# A minibinder for a HicA family toxin

The target was a type II toxin-antitoxin system HicA family toxin from Methanoculleus.

Target sequence: MSRRPVVSGFKVIKYLESLGYTCLRQTGSHVRMVTQNGDEKFHVVVPLHNELRVGTLYSILDEVSKATGIPRNELIDAIR

Starting binder: NEAVDKKIDLVYDVLDLIADVFYVFIDENDTEEEVDKKVDKLISESRKTLYKMADEIEEDPEISKEEVKKEIDKFLESPRKNMKELKKERNNQ

Co-folded model of the target and the binder:
Amino acid sequence: MSRRPVVSGFKVIKYLESLGYTCLRQTGSHVRMVTQNGDEKFHVVVPLHNELRVGTLYSILDEVSKATGIPRNELIDAIR
Amino acid sequence: NEAVDKKIDLVYDVLDLIADVFYVFIDENDTEEEVDKKVDKLISESRKTLYKMADEIEEDPEISKEEVKKEIDKFLESPRKNMKELKKERNNQ
Repeated sequence: MSRRPVVSGFKVIKYLESLGYTCLRQTGSHVRMVTQNGDEKFHVVVPLHNELRVGTLYSILDEVSKATGIPRNELIDAIR
Repeated sequence: NEAVDKKIDLVYDVLDLIADVFYVFIDENDTEEEVDKKVDKLISESRKTLYKMADEIEEDPEISKEEVKKEIDKFLESPRKNMKELKKERNNQ
């Protein structure tokens, strides 16, 4: 398999905006983002780090996958 | 309200650190059962601490302590799946 990606919080935020998320609130070094699918709202919190911890990235993309229906592996590939 | 924002930011900073601790805490030689036990213990201890921190957050019209606790729970329940995937990736090089 290829190398583990280096993904910044800014890159994640921009990608999530392209998927319909909007920035709700920034609390220091973290941005709370929200989207709506049908009657349900989905939230994620993205750290503004130059390199996101891998566990954090996967947790964010799991939530985005639930909100969008896009499989997580496709989300990972799109961000790389 | 800067005091509320600072406490919320601290909670999320700790969550970020816990993600890294999960990754380091799991030994490549651990069985799936040992991984599950370690993850369960770390989740239980982390939740207690993070809930105490969240309870100290004052009410905010945009972000309630209940929403913060839901985010904590969501974050802490992902690691079991993610740890197995990350361990698999580490072992495959």

All structures and outcomes described here came from computational prediction, not from experiments.

## The start of helix 1

With Asp5Val, the binder was predicted to hold the target less firmly than did the starting design, which served as the reference. Asp5, in the binder's helix 1, had formed a salt bridge with the target's Arg25 and rested against its Thr27. Valine has no charge to offer an arginine, which may be part of why the variant could not be placed reliably.

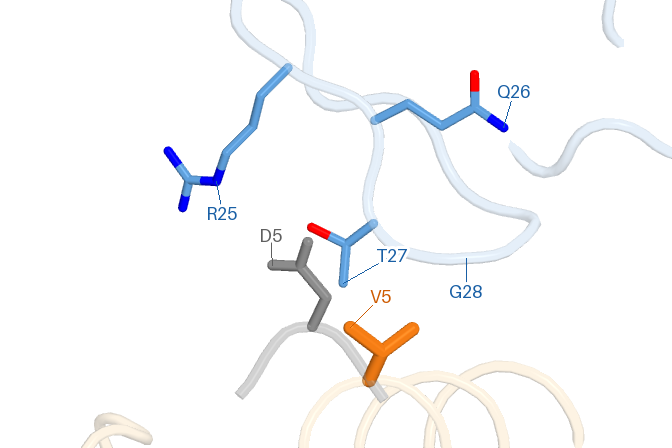
Asp5Val near the target's Arg25 and Thr27, with the old side chain in gray, the new one in orange and target residues in blue. These views use one predicted model apiece and draw its polar contacts as dashes; a bond that most other predictions lack is treated as absent in the text.

When Asp9Gln was introduced, the modelled complex was weaker. The binder's Asp9 had nestled against Thr27 and Gly28 in a target loop, hydrogen bonding to Ser29, its backbone and His30. No dependable pose emerged with glutamine, which is neutral and perhaps too long for such closely spaced partners.

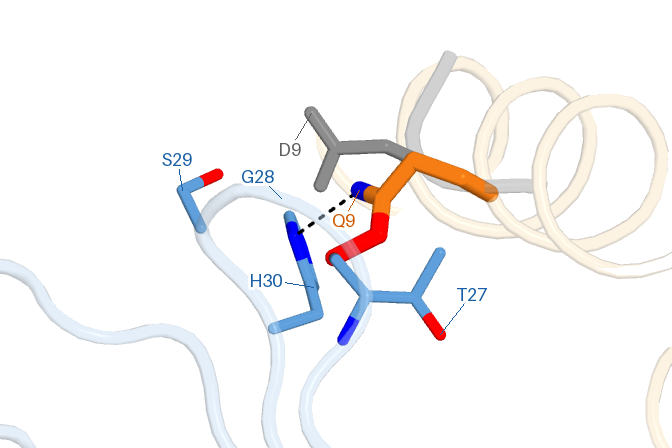
Asp9Gln beside the target's Thr27, Gly28, Ser29 and His30.

Putting Asp5Gln and Asp9Thr into the reference together weakened predicted binding. The pair removed both acids facing the target's stretch from Arg25 to His30 and left the binder's position uncertain. Polar side chains were apparently not enough, although the two effects could not be separated.

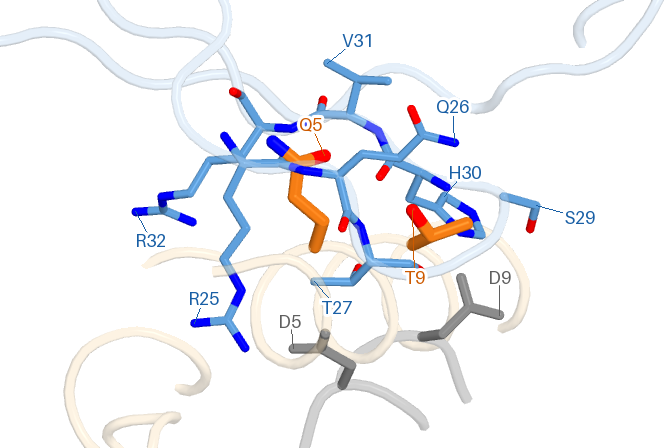
Asp5Gln and Asp9Thr laid onto the reference pose, near the target's Arg25, Thr27, Ser29 and His30.

## Along helices 3 and 1

For Ser78His, predicted binding moved in neither direction, and the serine stayed. Ser78, in the binder's helix 3, had touched the target's Ser59, whereas histidine reached its Asp62 and Glu63 and hydrogen bonded to both. Such bonds compete with water, so they may have brought little net gain.

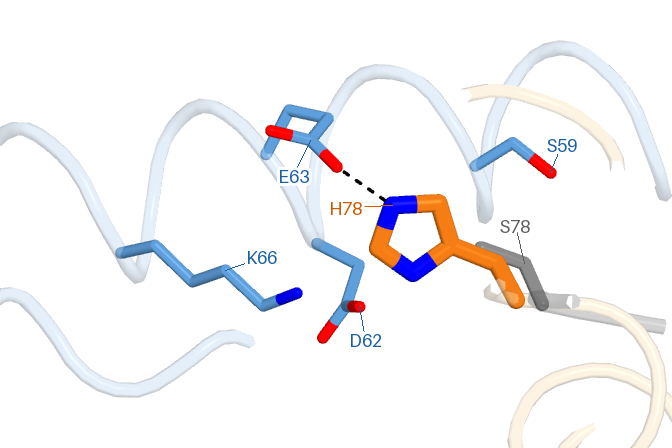
Ser78His with the target's Ser59, Asp62 and Glu63.

Once the binder took on Asp5Glu, its expected engagement with the target was impaired. Glutamate kept the charge that had paired with the target's Arg25, yet gave no trustworthy pose. Since it is just one methylene longer than aspartate, the site probably depended on reach as well as charge.

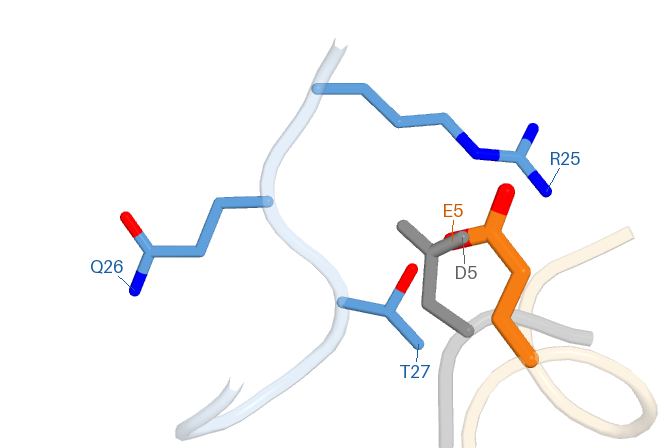
Asp5Glu next to the target's Arg25, Gln26 and Thr27.

With Tyr12Leu, the binder's computed hold on the target was less firm. Its Tyr12, in helix 1, had lain against the target's His30 and Val45 and hydrogen bonded to Arg32. The variant's placement was unclear, plausibly because leucine supplies neither the broad ring nor the hydroxyl.

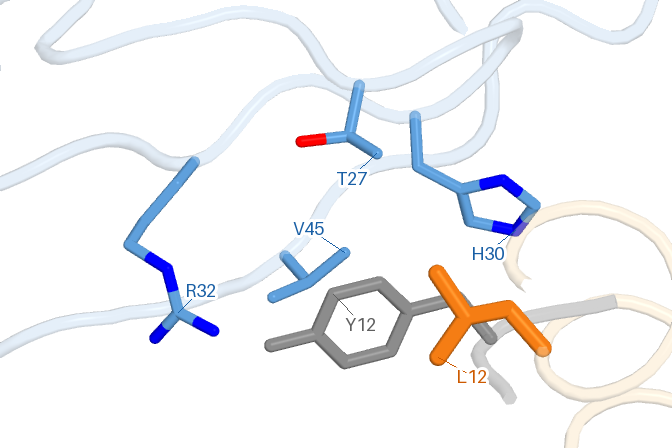
Tyr12Leu among the target's His30, Arg32 and Val45.

When Ile8Ala was introduced, the predicted complex was weaker and its arrangement unresolved. The binder's Ile8, one turn before Tyr12, had leaned on the target's Thr27. Alanine's lone methyl group was probably too small to cover that patch.

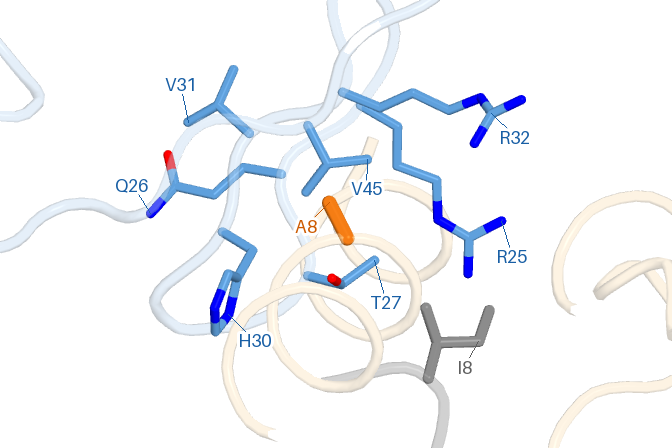
Ile8Ala laid onto the reference pose, near the target's Arg25, Thr27 and Arg32.

Introducing Glu2Lys into the reference left modelled binding essentially unchanged, and it was not kept. Neither side chain made lasting contact from the tip of helix 1, which may explain why reversing the charge was tolerated. Elsewhere, the binder's Phe75 lost touch with the target's Ser59 at no evident cost.

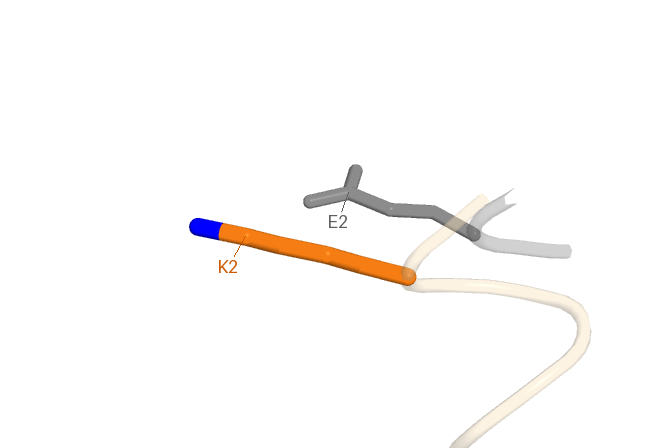
Glu2Lys, with no target residue close enough to draw.

For Asp16Leu together with Ala19Lys, the direction of predicted binding was downward. Midway along helix 1, Asp16 had only grazed the target's Pro47, His49, Arg53 and Thr56, while Ala19 had sat against its Gly55. The variant found no convincing pose. Losing an acid and adding a base near the target's Arg53 could have been unfavorable, but neither replacement was tested alone.

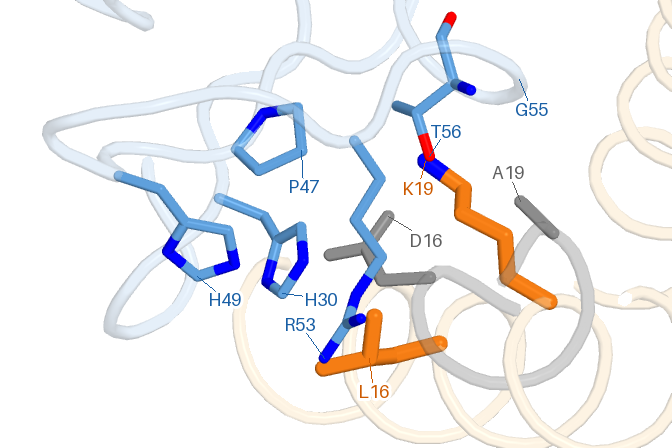
Asp16Leu and Ala19Lys laid onto the reference pose, near the target's Pro47, His49, Arg53, Gly55 and Thr56.

When the binder took on Glu89Leu, its computed engagement was impaired. Glu89, near the end of helix 3, had no consistent partner on the target, yet the leucine variant could not be positioned with confidence. The contacts did not explain this result.

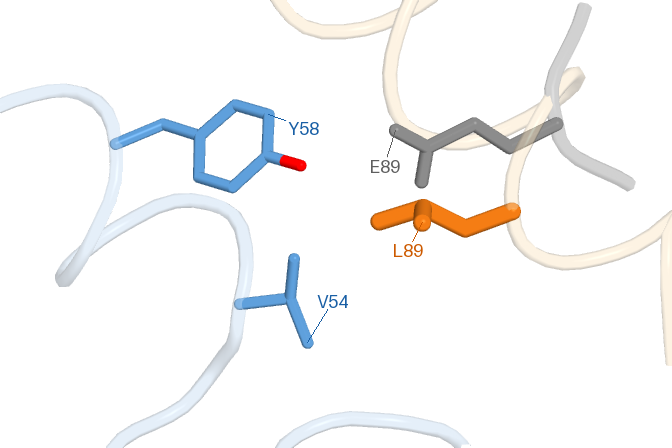
Glu89Leu with the target's Val54 and Tyr58.

With Asp9Leu, the binder was expected to hold the target less firmly. Leucine branches much as aspartate does, but its side chain cannot make the hydrogen bonds that Asp9 had made with the target's Ser29 and His30. No clear pose resulted, suggesting that shape alone did not satisfy this site.

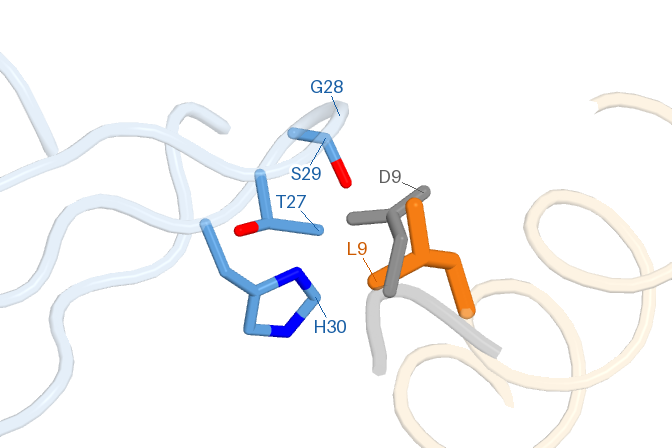
Asp9Leu beside the target's Thr27, Gly28, Ser29 and His30.

## Helix 1 from end to end

When Asp20Asn was introduced, the modelled complex was tighter, and this variant became the reference. Asp20, late in helix 1, had formed a salt bridge with the target's Arg53. Asparagine stayed against that arginine and hydrogen bonded to it instead, while the binder's Ser78 lost contact with the target's Ser59. A neutral side chain may have suited this spot because it is cheaper to pull out of water than a charged one.

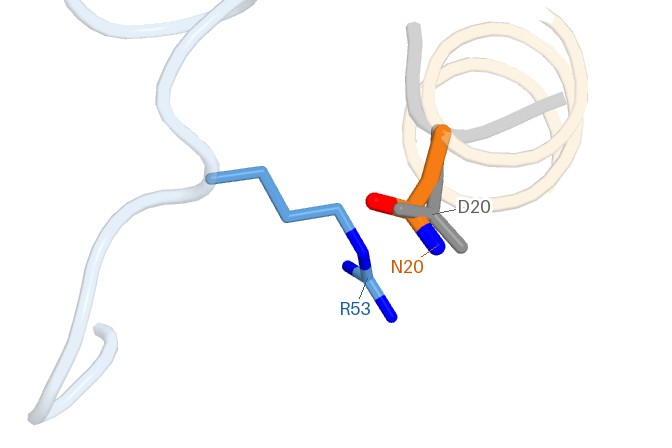
Asp20Asn next to the target's Arg53.

Placing Asp5His in the new reference greatly weakened predicted binding and left no credible pose. A bulky, mostly neutral ring replaced the small acid that had met the target's Arg25 and Thr27. As with valine and glutamate, the likely lesson was that the site needed a side chain both short and negative.

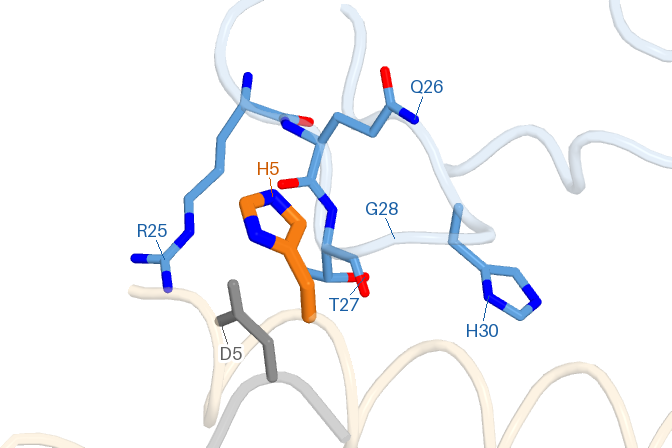
Asp5His laid onto the reference pose, near the target's Arg25 and Thr27.

For Ile8Leu combined with Ala19Leu, the direction of predicted binding was upward, and both joined Asp20Asn in the reference. Just before this change, Ile8 had only brushed the target's Thr27 and Ala19 had lacked a stable partner. Now Leu8 settled against Thr27 and Leu19 reached the target's Ser59. The binder's Asn20 also gained packing and a backbone hydrogen bond with the target's Gly55, and its Phe75 met the target's Val44. Helix 1 seemed to fit more snugly, though neither leucine could be credited alone.

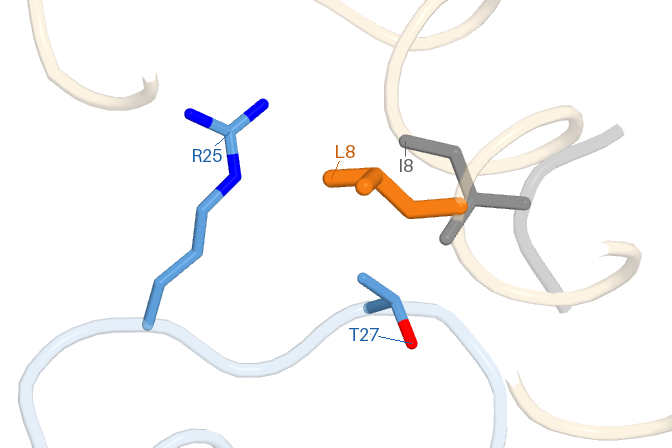
Ile8Leu beside the target's Arg25 and Thr27.

## Helix 3, the loop before it and helix 1

When the binder took on Lys74Tyr, its expected engagement was preserved, and the reference stood. Both side chains lay against the target's Glu63 from helix 3, while the binder's Tyr23 lost contact with the target's Gly55 in the variant. Lysine's charge apparently offered no advantage over a ring, even beside an acid.

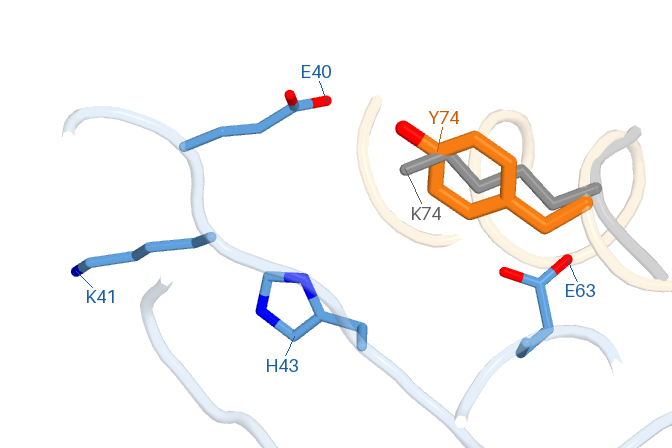
Lys74Tyr with the target's Glu40, Lys41, His43 and Glu63.

With Asp5Gln and Ser78His, the binder was predicted to hold the target far less firmly, and its placement became unreliable. Asp5 had still been paired with the target's Arg25, and Ser78 had by now been hydrogen bonding to the target's Ser59 and Asp62. Earlier variants made the loss of Asp5 the likelier cause, but Ser78His had been tolerated in a different setting and could have contributed here.

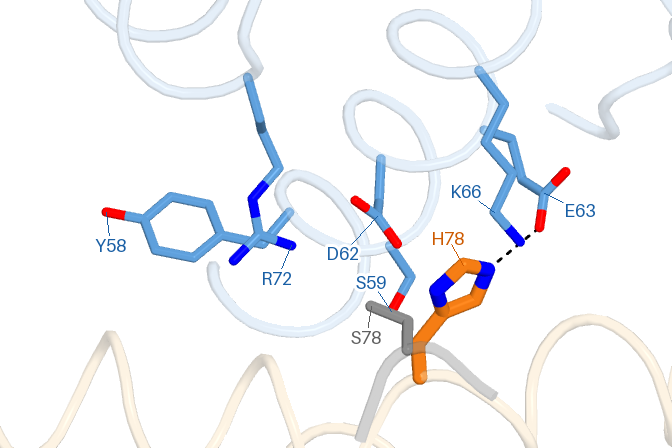
Ser78His near the target's Ser59, Asp62 and Glu63.

When Leu19Val and Glu62Trp were introduced, the computed complex was about as tight as before, and neither was kept. Valine only skimmed the target's Gly55, Thr56 and Ser59, where leucine had pressed on Ser59. In the binder's loop, tryptophan traded a salt bridge with the target's Arg25 for packing against its Leu24. Among other adjustments, the binder's Asp16 gained a salt bridge with the target's Arg53, so gains and losses may have cancelled.

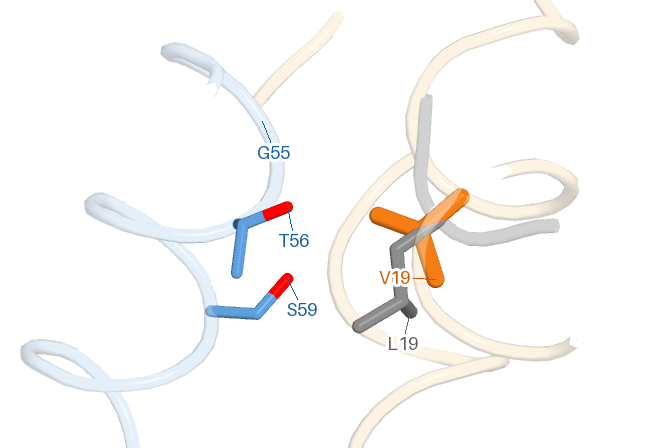
Leu19Val facing the target's Gly55, Thr56 and Ser59.

Introducing Asn20Ser into the reference left predicted binding essentially unchanged, so asparagine stayed. Asn20 had rested on the target's Arg53 and Gly55 and hydrogen bonded to Thr56 and the Gly55 backbone. Serine scarcely reached Arg53, but the binder's Asp16 formed a salt bridge with that arginine, perhaps compensating. Being neutral and polar may have mattered more here than any particular hydrogen bond.

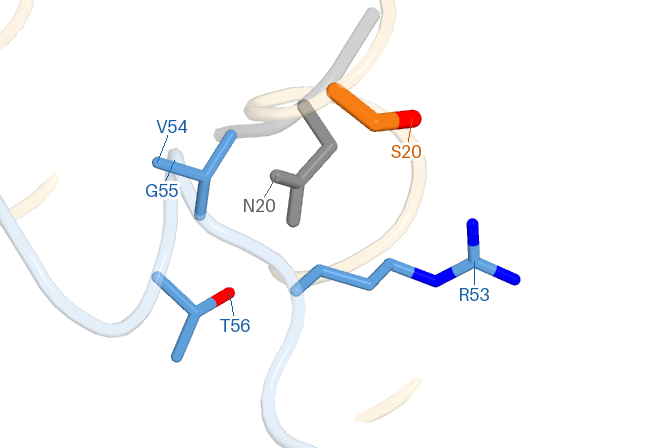
Asn20Ser alongside the target's Arg53, Gly55 and Thr56.

For Pro79Phe, predicted binding moved sharply upward, and the variant became the reference. Neither residue made sustained contact with the target, but the pose shifted. The binder's Leu8 gained contact with the target's Arg25, Asp16 with its His30, and Tyr23 with its Tyr58. Meanwhile, the binder's Asp13, Asp16 and Asp60 let go of the target's His30, Thr56 and Arg25, respectively. Proline disrupts helical hydrogen bonding, so replacing it may have reshaped helix 3, or phenylalanine may have repacked the binder's core. Direct contacts at position 79 could not explain the gain.

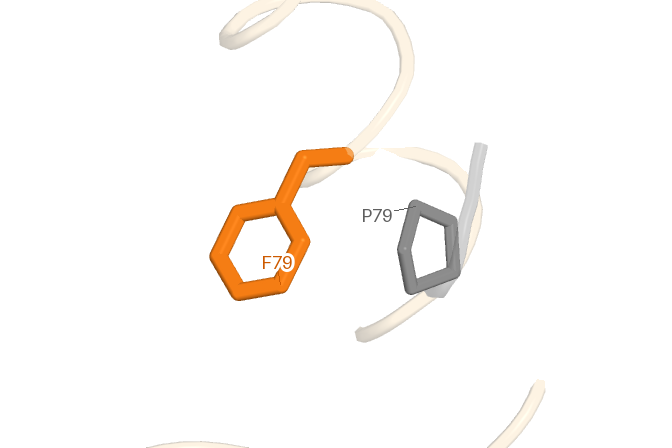
Pro79Phe, with the old binder laid onto the new pose and no target residue close enough to draw.

## The whole interface

The best design carried Ile8Leu, Ala19Leu, Asp20Asn and Pro79Phe, and was predicted to bind far better than the starting one.

Final binder: NEAVDKKLDLVYDVLDLILNVFYVFIDENDTEEEVDKKVDKLISESRKTLYKMADEIEEDPEISKEEVKKEIDKFLESFRKNMKELKKERNNQ

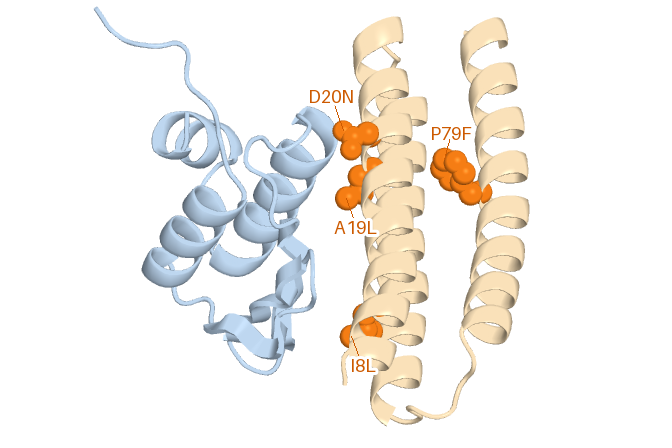
The final complex, with the target in pale blue, the binder in pale orange and the side chains that differ from the start as orange spheres.

In the final model, helix 2 had taken over from helix 3 at the interface. The binder's Tyr51 lay against the target's Arg32, His43, Val44 and Val45 and hydrogen bonded to the Val45 backbone. Its Asp55 and Glu58 paired with the target's Arg32 and Arg25, respectively, and its Arg47 met the target's Ser59 and Glu63. These binder positions were never varied, so the case for them rested on the modelled structure alone.

On helix 1, the predictions favored aspartate at position 5 for the target's Arg25, aspartate at 9 for its stretch from Thr27 to His30, and tyrosine at 12 over its His30 and Val45. They also favored leucines at 8 and 19 as a pair, and a neutral polar residue at 20 beside the target's Arg53. They argued against lengthening or neutralizing the two aspartates, shrinking position 8, exchanging Tyr12 or Glu89 for leucine, and combining Leu16 with Lys19. Away from the contact surface, they strongly preferred phenylalanine to proline at the binder's position 79.